Target, human nucleoredoxin-like protein 2 (NXNL2): MVDILGERHLVTCKGATVEAEAALQNKVVALYFAAARCAPSRDFTPLLCDFYTALVAEARRPAPFEVVFVSADGSSQEMLDFMRELHGAWLALPFHDPYRHELRKRYNVTAIPKLVIVKQNGEVITNKGRKQIRERGLACFQDWVEAADIFQNFSV

Starting antibody Fv: VH: QVQLVQSGAEVKKPGSSVKVSCKASGGTFSSYAIHWVRQAPGQGLEWMGEIIPYFGTADYNQRFKGRVTITADESTSTAYMELSSLRSEDTAVYYCARDSEYGDYAFDIWGQGTLVTVSS VL: DIVMTQTPLSLSVTPGQPASISCRSSQSLLYSDGETYLHWYLQKPGQSPQLLIYEVSNRFSGVPDRFSGSGSGTDFTLKISRVEAEDVGVYYCMQSTEWPYTFGQGTKLEIK

The predicted pose of the binder on its target:
Amino acid sequence: MVDILGERHLVTCKGATVEAEAALQNKVVALYFAAARCAPSRDFTPLLCDFYTALVAEARRPAPFEVVFVSADGSSQEMLDFMRELHGAWLALPFHDPYRHELRKRYNVTAIPKLVIVKQNGEVITNKGRKQIRERGLACFQDWVEAADIFQNFSV
Amino acid sequence: QVQLVQSGAEVKKPGSSVKVSCKASGGTFSSYAIHWVRQAPGQGLEWMGEIIPYFGTADYNQRFKGRVTITADESTSTAYMELSSLRSEDTAVYYCARDSEYGDYAFDIWGQGTLVTVSS
Amino acid sequence: DIVMTQTPLSLSVTPGQPASISCRSSQSLLYSDGETYLHWYLQKPGQSPQLLIYEVSNRFSGVPDRFSGSGSGTDFTLKISRVEAEDVGVYYCMQSTEWPYTFGQGTKLEIK
Repeated sequence: MVDILGERHLVTCKGATVEAEAALQNKVVALYFAAARCAPSRDFTPLLCDFYTALVAEARRPAPFEVVFVSADGSSQEMLDFMRELHGAWLALPFHDPYRHELRKRYNVTAIPKLVIVKQNGEVITNKGRKQIRERGLACFQDWVEAADIFQNFSV
Repeated sequence: QVQLVQSGAEVKKPGSSVKVSCKASGGTFSSYAIHWVRQAPGQGLEWMGEIIPYFGTADYNQRFKGRVTITADESTSTAYMELSSLRSEDTAVYYCARDSEYGDYAFDIWGQGTLVTVSS
Repeated sequence: DIVMTQTPLSLSVTPGQPASISCRSSQSLLYSDGETYLHWYLQKPGQSPQLLIYEVSNRFSGVPDRFSGSGSGTDFTLKISRVEAEDVGVYYCMQSTEWPYTFGQGTKLEIK
């Protein structure tokens, strides 16, 4: 994670800050580009929440998976309201962190919502996470974790 | 259903500028990139650049560096392309096009085109 | 810039017969995410281009199944299994793997 989120801090929907390295190490990381005013983002976010909850919150052994929301909202209040209303218990870049523009360019995001699945070193596993969740549901995570070369015991 | 409606044809003199508009209706304007592509008479297609309204950034084909400016106004759901220092070889139909809703870098909806004629 | 080369530049086909259009890129279109961003458009006479095939082989919504795409790396093909009168126009391949996005020169399809 040093290459893409390194020494940064992330936020929860309640405004608490966490260290990115500590929160993301040894996990499959999904970068979620979205905005509250975007109808397709509002349509997809509940599906991602169900996916995340099944893997992390309700699993017998939580999967090594984390979501980092990269907001395209117009204000911090819109971002936080969106997170509180529709998001799972995952993390986000702070609204005022200019790095969200750097991530957009690095992963060439031209439409939202976009879900980019990355390895620990920032290499792309897939940029079609939204399509894969819609079409295959939880089954797609096995492919992601295998590509990430993360060794853990977990159950869905 | 998303539609892209462009401004009308223009006749310009060399050395002047033209600004073409592209108004989106239906769907969410800020959720996708708008691209500009031109086609000279009897010729192929040439990508000019893009704007990504939700990040407020534009990217350009370097062949047009310094002459093209692409902007967007979210409140009116309208993208603009301005080409300056016009030459006779800039005579073309100018299209706007939408990146696919999944961001797959394909253009799934196109405007009707705007003919710009540059003549002395 | 990635150069896209189409062959043939013009094609005259008897209705009901197959047609095949080749597109070759000057470098691989395989992107670091494992995807290949090669697309096909049709521009019918007097119209804007319309998307036919995206990412090599995926038919866009509403495109008849007589259209198919194939290929990898630098070599790509669009096939029409049975040409119909409505298929006339100019076919373009486009790559969007790398900026600037570039198009082939076009292949004009006519009915004999």

The site centres on the target's Asn108–Ile112 loop, flanked by Arg37, Ala72, Arg104 and a basic patch including Lys128, Arg130 and Lys131. Binder residues are marked VH or VL, unmarked residues are the target's, and numbering is sequential along each chain. All structures and mutation effects are inferred from computational predictions, not measured. Each trial modifies the template, the best design so far.

## Trial 1: VH 33, 54, 103

VH alanine 33 goes to glycine, tyrosine 54 to leucine and glycine 103 to tyrosine. The originals respectively pair backbones with Thr110, rest against Ala72 and Ile112, and hydrogen-bond to Lys114.

Predicted binding goes down sharply, and the template stays. No reliable pose emerges, so contacts cannot explain the loss.

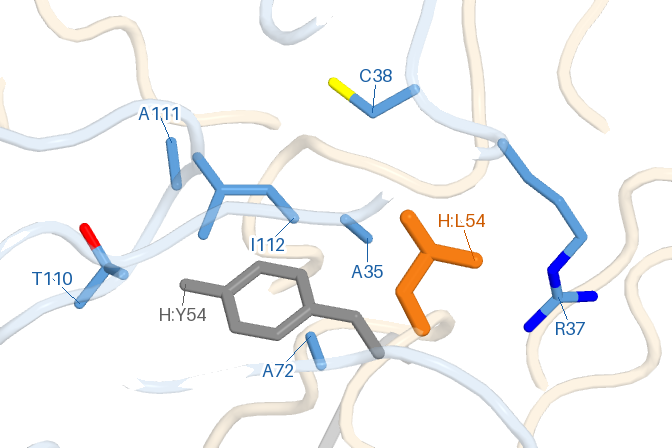
VH tyrosine 54 to leucine near Ala72 and Ile112, with the old side chain gray, the new one orange and target residues blue. Only one of the repeated predictions is pictured each time, with dashes for its possible hydrogen bonds; the description keeps to bonds found in a majority of the models.

## Trial 2: VH 54, 103

VH tyrosine 54, against Ala72 and Ile112, goes to isoleucine, and VH glycine 103, bonded to Lys114, to tyrosine.

Modelled engagement of the target wanes greatly, and both mutations are dropped. The pose is again too uncertain to interpret.

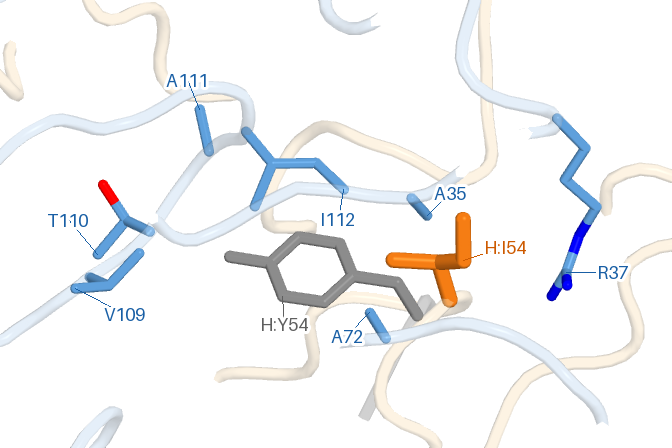
VH tyrosine 54 to isoleucine, with Ala72 and Ile112.

## Trial 3: VH 54, 102, 103

VH tyrosine 54 goes to isoleucine, tyrosine 102 to glutamate and glycine 103 to serine. The first touches Ala72 and Ile112, the second Arg130 and Lys131, and the last two make backbone hydrogen bonds to Lys114.

The mutant is predicted to be affinity-reducing and is discarded. VH Ile54 additionally reaches Ala35 and Arg37, but VH Glu102 and Ser103 find no lasting partners. Loosening this loop, CDR-H3, may outweigh the added packing.

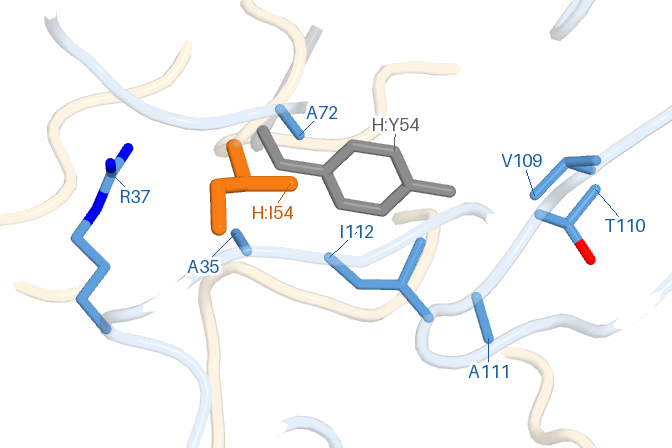
VH tyrosine 54 to isoleucine, with Ala35, Arg37 and Ala72.

## Trial 4: VH 30, 54, 103

VH serine 30, which has no stable partner, goes to aspartate. VH tyrosine 54, against Ala72 and Ile112, goes to tryptophan, and VH glycine 103, bonded to Lys114, to tyrosine.

Given these mutations, the model expects diminished binding, so the template stands. VH Asp30 meets Arg37 and VH Trp54 spreads along Val109–Ile112, but both backbone bonds to Lys114 disappear, a possible cost.

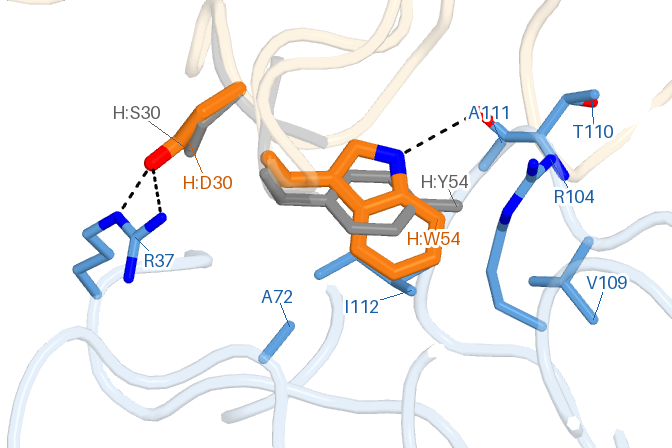
VH tyrosine 54 to tryptophan and serine 30 to aspartate, with Arg37, Thr110 and Ile112.

## Trial 5: VH 50, 54, 103, 105

VH glutamate 50, grazing Thr110, goes to valine, and VH tyrosine 105, against Asn108 and Thr110, to tryptophan. VH tyrosine 54 to isoleucine and glycine 103 to tyrosine return, altering the partners of Ala72, Ile112 and Lys114.

Following these mutations, the binder is predicted to bind more tightly and becomes the template. VH Ile54 touches Ala35, Arg37 and Ile112, while VH Val50 and Tyr103 lack stable partners. VH Trp105 preserves the tyrosine's packing and its bond to the Asn108 backbone. Comparison with trial 2 credits VH 50 and 105 jointly; the larger ring may cover the loop better.

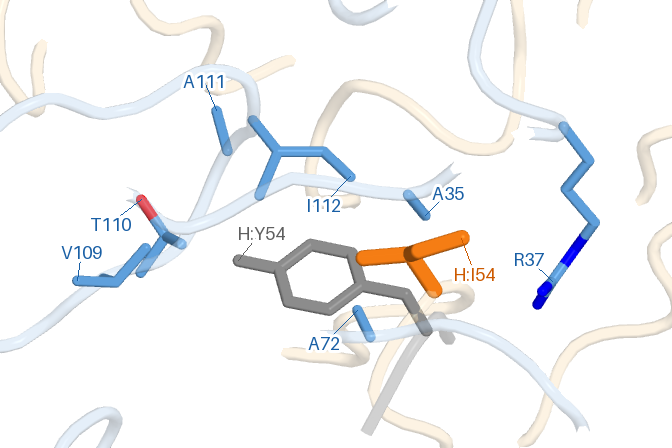
VH tyrosine 54 to isoleucine, with Ala35, Arg37 and Ile112.

## Trial 6: VH 99, 100; VL 33

VH aspartate 99, hydrogen-bonded to Thr110, goes to isoleucine, and VH serine 100, skimming Ala111, to tyrosine. VL aspartate 33, which touches Val124 and bonds to Asn127, goes to serine.

With these mutations, the modelled binder grips worse and is set aside. VH Ile99 only leans on Thr110, VH Tyr100 finds no partner and VL Ser33 brushes Val124–Thr126. The lost hydrogen bonds probably matter.

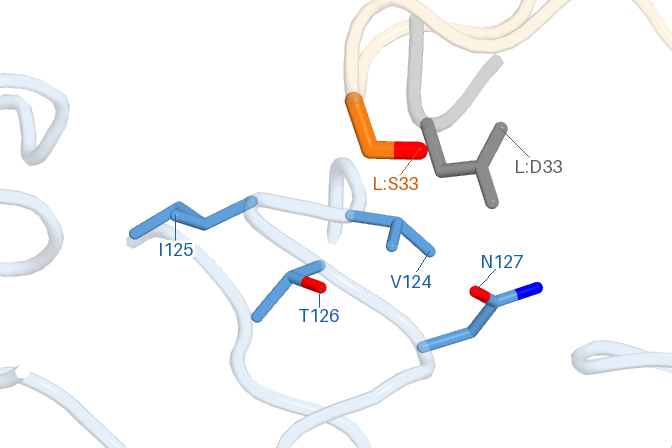
VL aspartate 33 to serine, with Val124 and Asn127.

## Trial 7: VH 50, 104

VH valine 50, without a lasting contact, reverts to glutamate. VH aspartate 104, salt-bridged to Lys128 and Lys131, also goes to glutamate.

Predicted binding stays roughly put, as does the template. VH Glu104 pairs with Lys114 instead, and VH Glu50 makes only glancing contacts. Exchanging lysine partners may be an even trade.

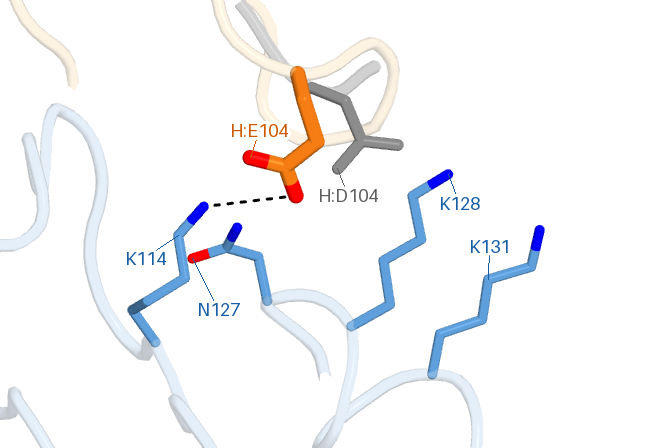
VH aspartate 104 to glutamate, with Lys114, Lys128 and Lys131.

## Trial 8: VH 52, 57, 104; VL 101

VH isoleucine 52, against Thr110, goes to asparagine; VH threonine 57, grazing Arg104, to glutamate; and VH aspartate 104, paired with Lys128 and Lys131, to tyrosine. VL tyrosine 101, brushing Asn108, goes to threonine.

Computed engagement persists essentially unchanged, and nothing carries forward. VH Asn52 bonds to the Thr110 backbone, VH Glu57 pairs with Lys105, VH Tyr104 rests on Lys128 and VL Thr101 disengages. These gains may offset the lost salt bridges and the loss of VH Ala33's backbone bond to Thr110.

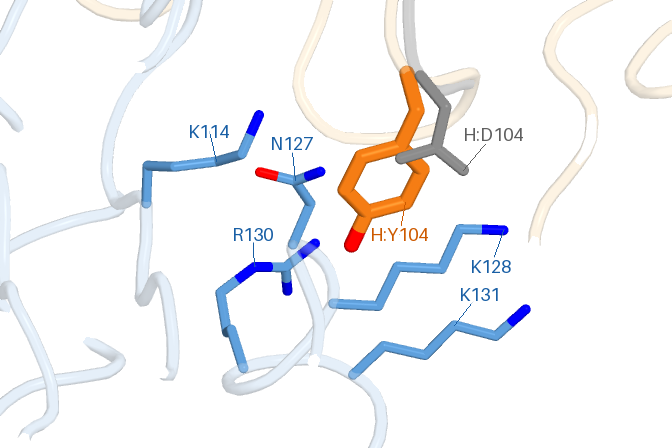
VH aspartate 104 to tyrosine, with Lys128 and Lys131.

## Trial 9: VH 50, 101–103

VH valine 50 goes to glutamate, glutamate 101 to glycine, tyrosine 102 to glutamate and tyrosine 103 to serine. Beforehand, VH Glu101 salt-bridges Arg130 and VH Tyr102 lies against it; the others lack stable partners.

The prediction classes this mutant as affinity-enhancing, making it the template. VH Glu50 pairs with Arg104, and VH Glu102 with Arg130 and Arg134. VH Ser103 bonds to the Asn127 backbone, while VH Gly101 skims Ala111. Charge matching plausibly helps, but context matters: VH Glu102 and Ser103 find no partners in trial 3. The flexible glycine may let them reach.

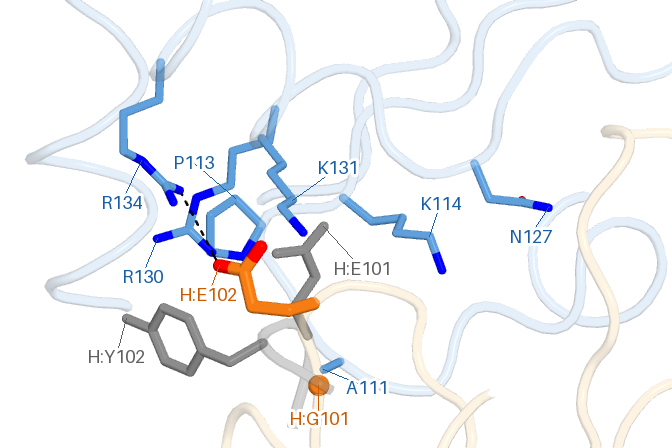
VH glutamate 101 to glycine and tyrosine 102 to glutamate, with Ala111, Arg130 and Arg134.

## Trial 10: VH 101; VL 99

VH glycine 101, skimming Ala111, reverts to glutamate. VL tryptophan 99, which covers and hydrogen-bonds to Asn108, goes to tyrosine.

Given this pair, the model expects slightly diminished binding, and the template stays. VH Glu101 has no lasting contact, VL Tyr99 touches Asn108 without bonding, and VH Glu50 and Asp59 lose their bridges to Arg104. Those polar losses may explain the dip.

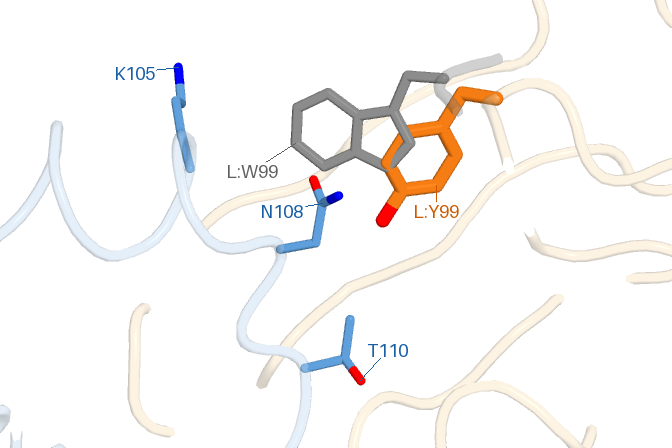
VL tryptophan 99 to tyrosine, with Lys105 and Asn108.

## Trial 11: VH 28, 103

VH threonine 28, currently without a partner, goes to aspartate. VH serine 103, bonded to Asn127 and touching Lys128, goes to glycine.

With both mutations, the predicted grip is about the same, and neither is kept. VH Asp28 remains unengaged, and VH Gly103 only brushes Lys114 and Lys128, suggesting the serine's bond is dispensable.

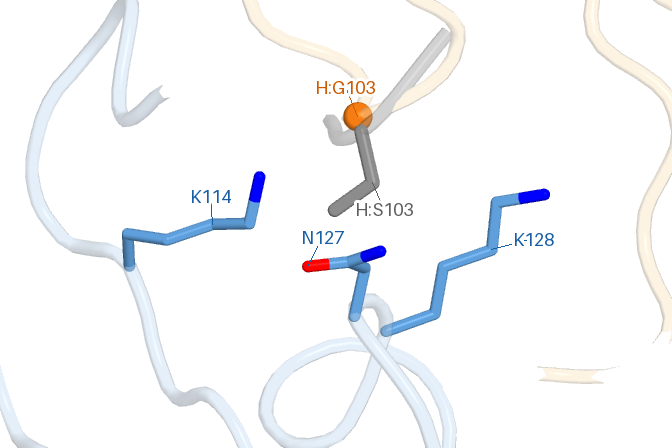
VH serine 103 to glycine, with Lys114, Asn127 and Lys128.

## Trial 12: VH 28

The unengaged VH threonine 28 goes to aspartate alone.

Predicted binding holds about level, so the template remains. VH Asp28 now touches Pro40 and other contacts shuffle, which suggests a peripheral position with little influence.

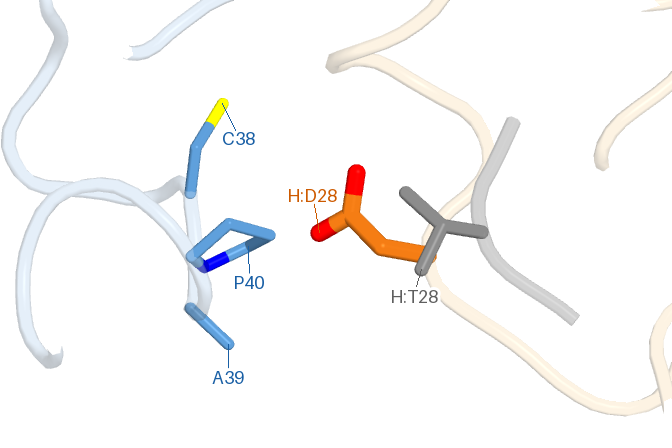
VH threonine 28 to aspartate, with Cys38, Ala39 and Pro40.

## Trial 13: VH 28, 52, 55

VH threonine 28, still unengaged, goes to aspartate; VH isoleucine 52, against Thr110, to leucine; and VH phenylalanine 55, against Ala72, Arg104 and Ile112, to tryptophan.

Modelled engagement intensifies, and this variant becomes the template. VH Trp55 nestles among Phe33, Val70, Ser71, Ala72, Arg100 and Arg104 and hydrogen-bonds to His101. VH Leu52 spans Arg104 and Thr110, while VH Asp28 grazes Pro40. Since the aspartate is neutral alone, the gain likely involves the other two, with tryptophan offering a broader ring and a hydrogen-bond donor that phenylalanine lacks.

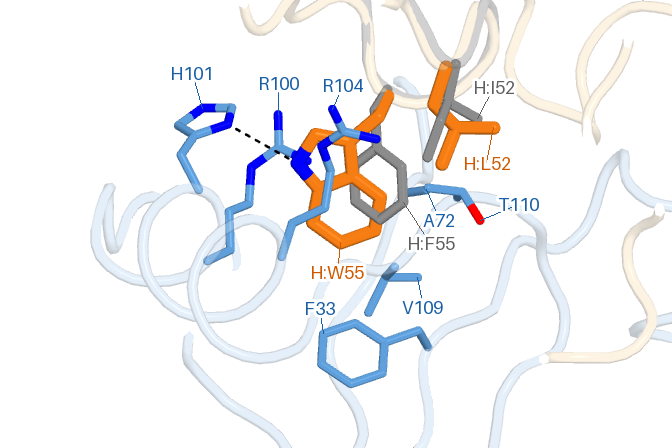
VH phenylalanine 55 to tryptophan and isoleucine 52 to leucine, with Phe33, His101, Arg104 and Thr110.

## Trial 14: VH 54; VL 55, 99

VH isoleucine 54, touching Ala35, Arg37, Ala72 and Ile112, goes to histidine. VL glutamate 55, paired with Lys128, goes to glutamine, and VL tryptophan 99, against Lys105 and Asn108, to serine.

Following these mutations, the binder is expected to bind about as tightly as the template, which stays. VH His54 hydrogen-bonds to Arg37, perhaps compensating as VL Gln55 loses the salt bridge and VL Ser99 disengages.

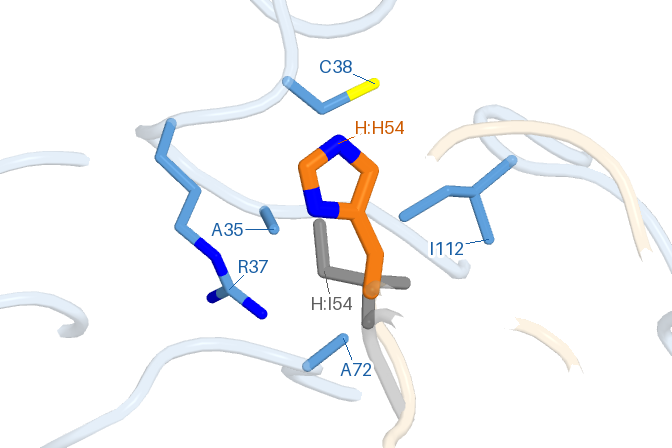
VH isoleucine 54 to histidine, with Arg37, Cys38 and Ile112.

## Final design

The best design comes from trial 13. It has a confidently modelled interface and is predicted to bind far better than the start.

Final Fv: VH: QVQLVQSGAEVKKPGSSVKVSCKASGGDFSSYAIHWVRQAPGQGLEWMGEILPIWGTADYNQRFKGRVTITADESTSTAYMELSSLRSEDTAVYYCARDSGESDWAFDIWGQGTLVTVSS VL: DIVMTQTPLSLSVTPGQPASISCRSSQSLLYSDGETYLHWYLQKPGQSPQLLIYEVSNRFSGVPDRFSGSGSGTDFTLKISRVEAEDVGVYYCMQSTEWPYTFGQGTKLEIK

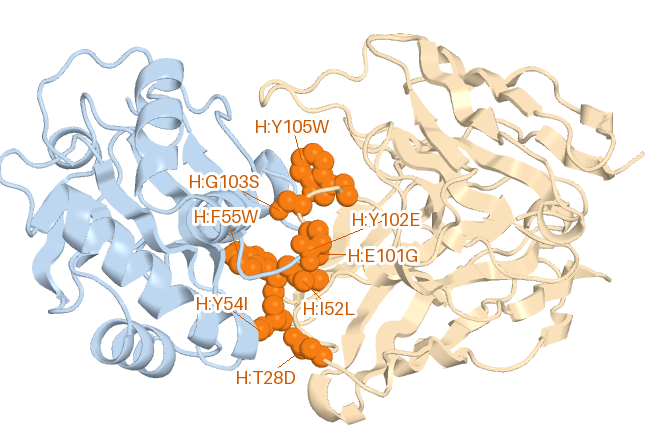
The final complex, with the target pale blue, the binder pale orange and side chains that differ from the start as orange spheres.

## What NXNL2 wants from a binder

The predictions favor backbone pairing of VH Ser31 and Ala33 with Ile112 and Thr110, supported by a hydrogen bond from VH Asp99 to Thr110. They favor rings that both pack and donate hydrogen bonds: tryptophan at VH 55 near Phe33 and His101, and at VH 105 and VL 99 around Asn108. Aliphatic residues suit VH 52 and 54, though hydrogen-bonding replacements are tolerated in combination.

Acidic side chains suit the basic rim, with VH Glu50 and Asp59 facing Arg104, VH Glu74 facing Arg37 and VL Glu55 facing Lys128. A small residue suffices at VH 103.

The predictions argue against removing the Thr110 and Asn127 hydrogen bonds of VH Asp99 and VL Asp33 together, and against changing VH 54 and 103 without support elsewhere. Most of these preferences come from grouped mutations, so they are best applied as combinations.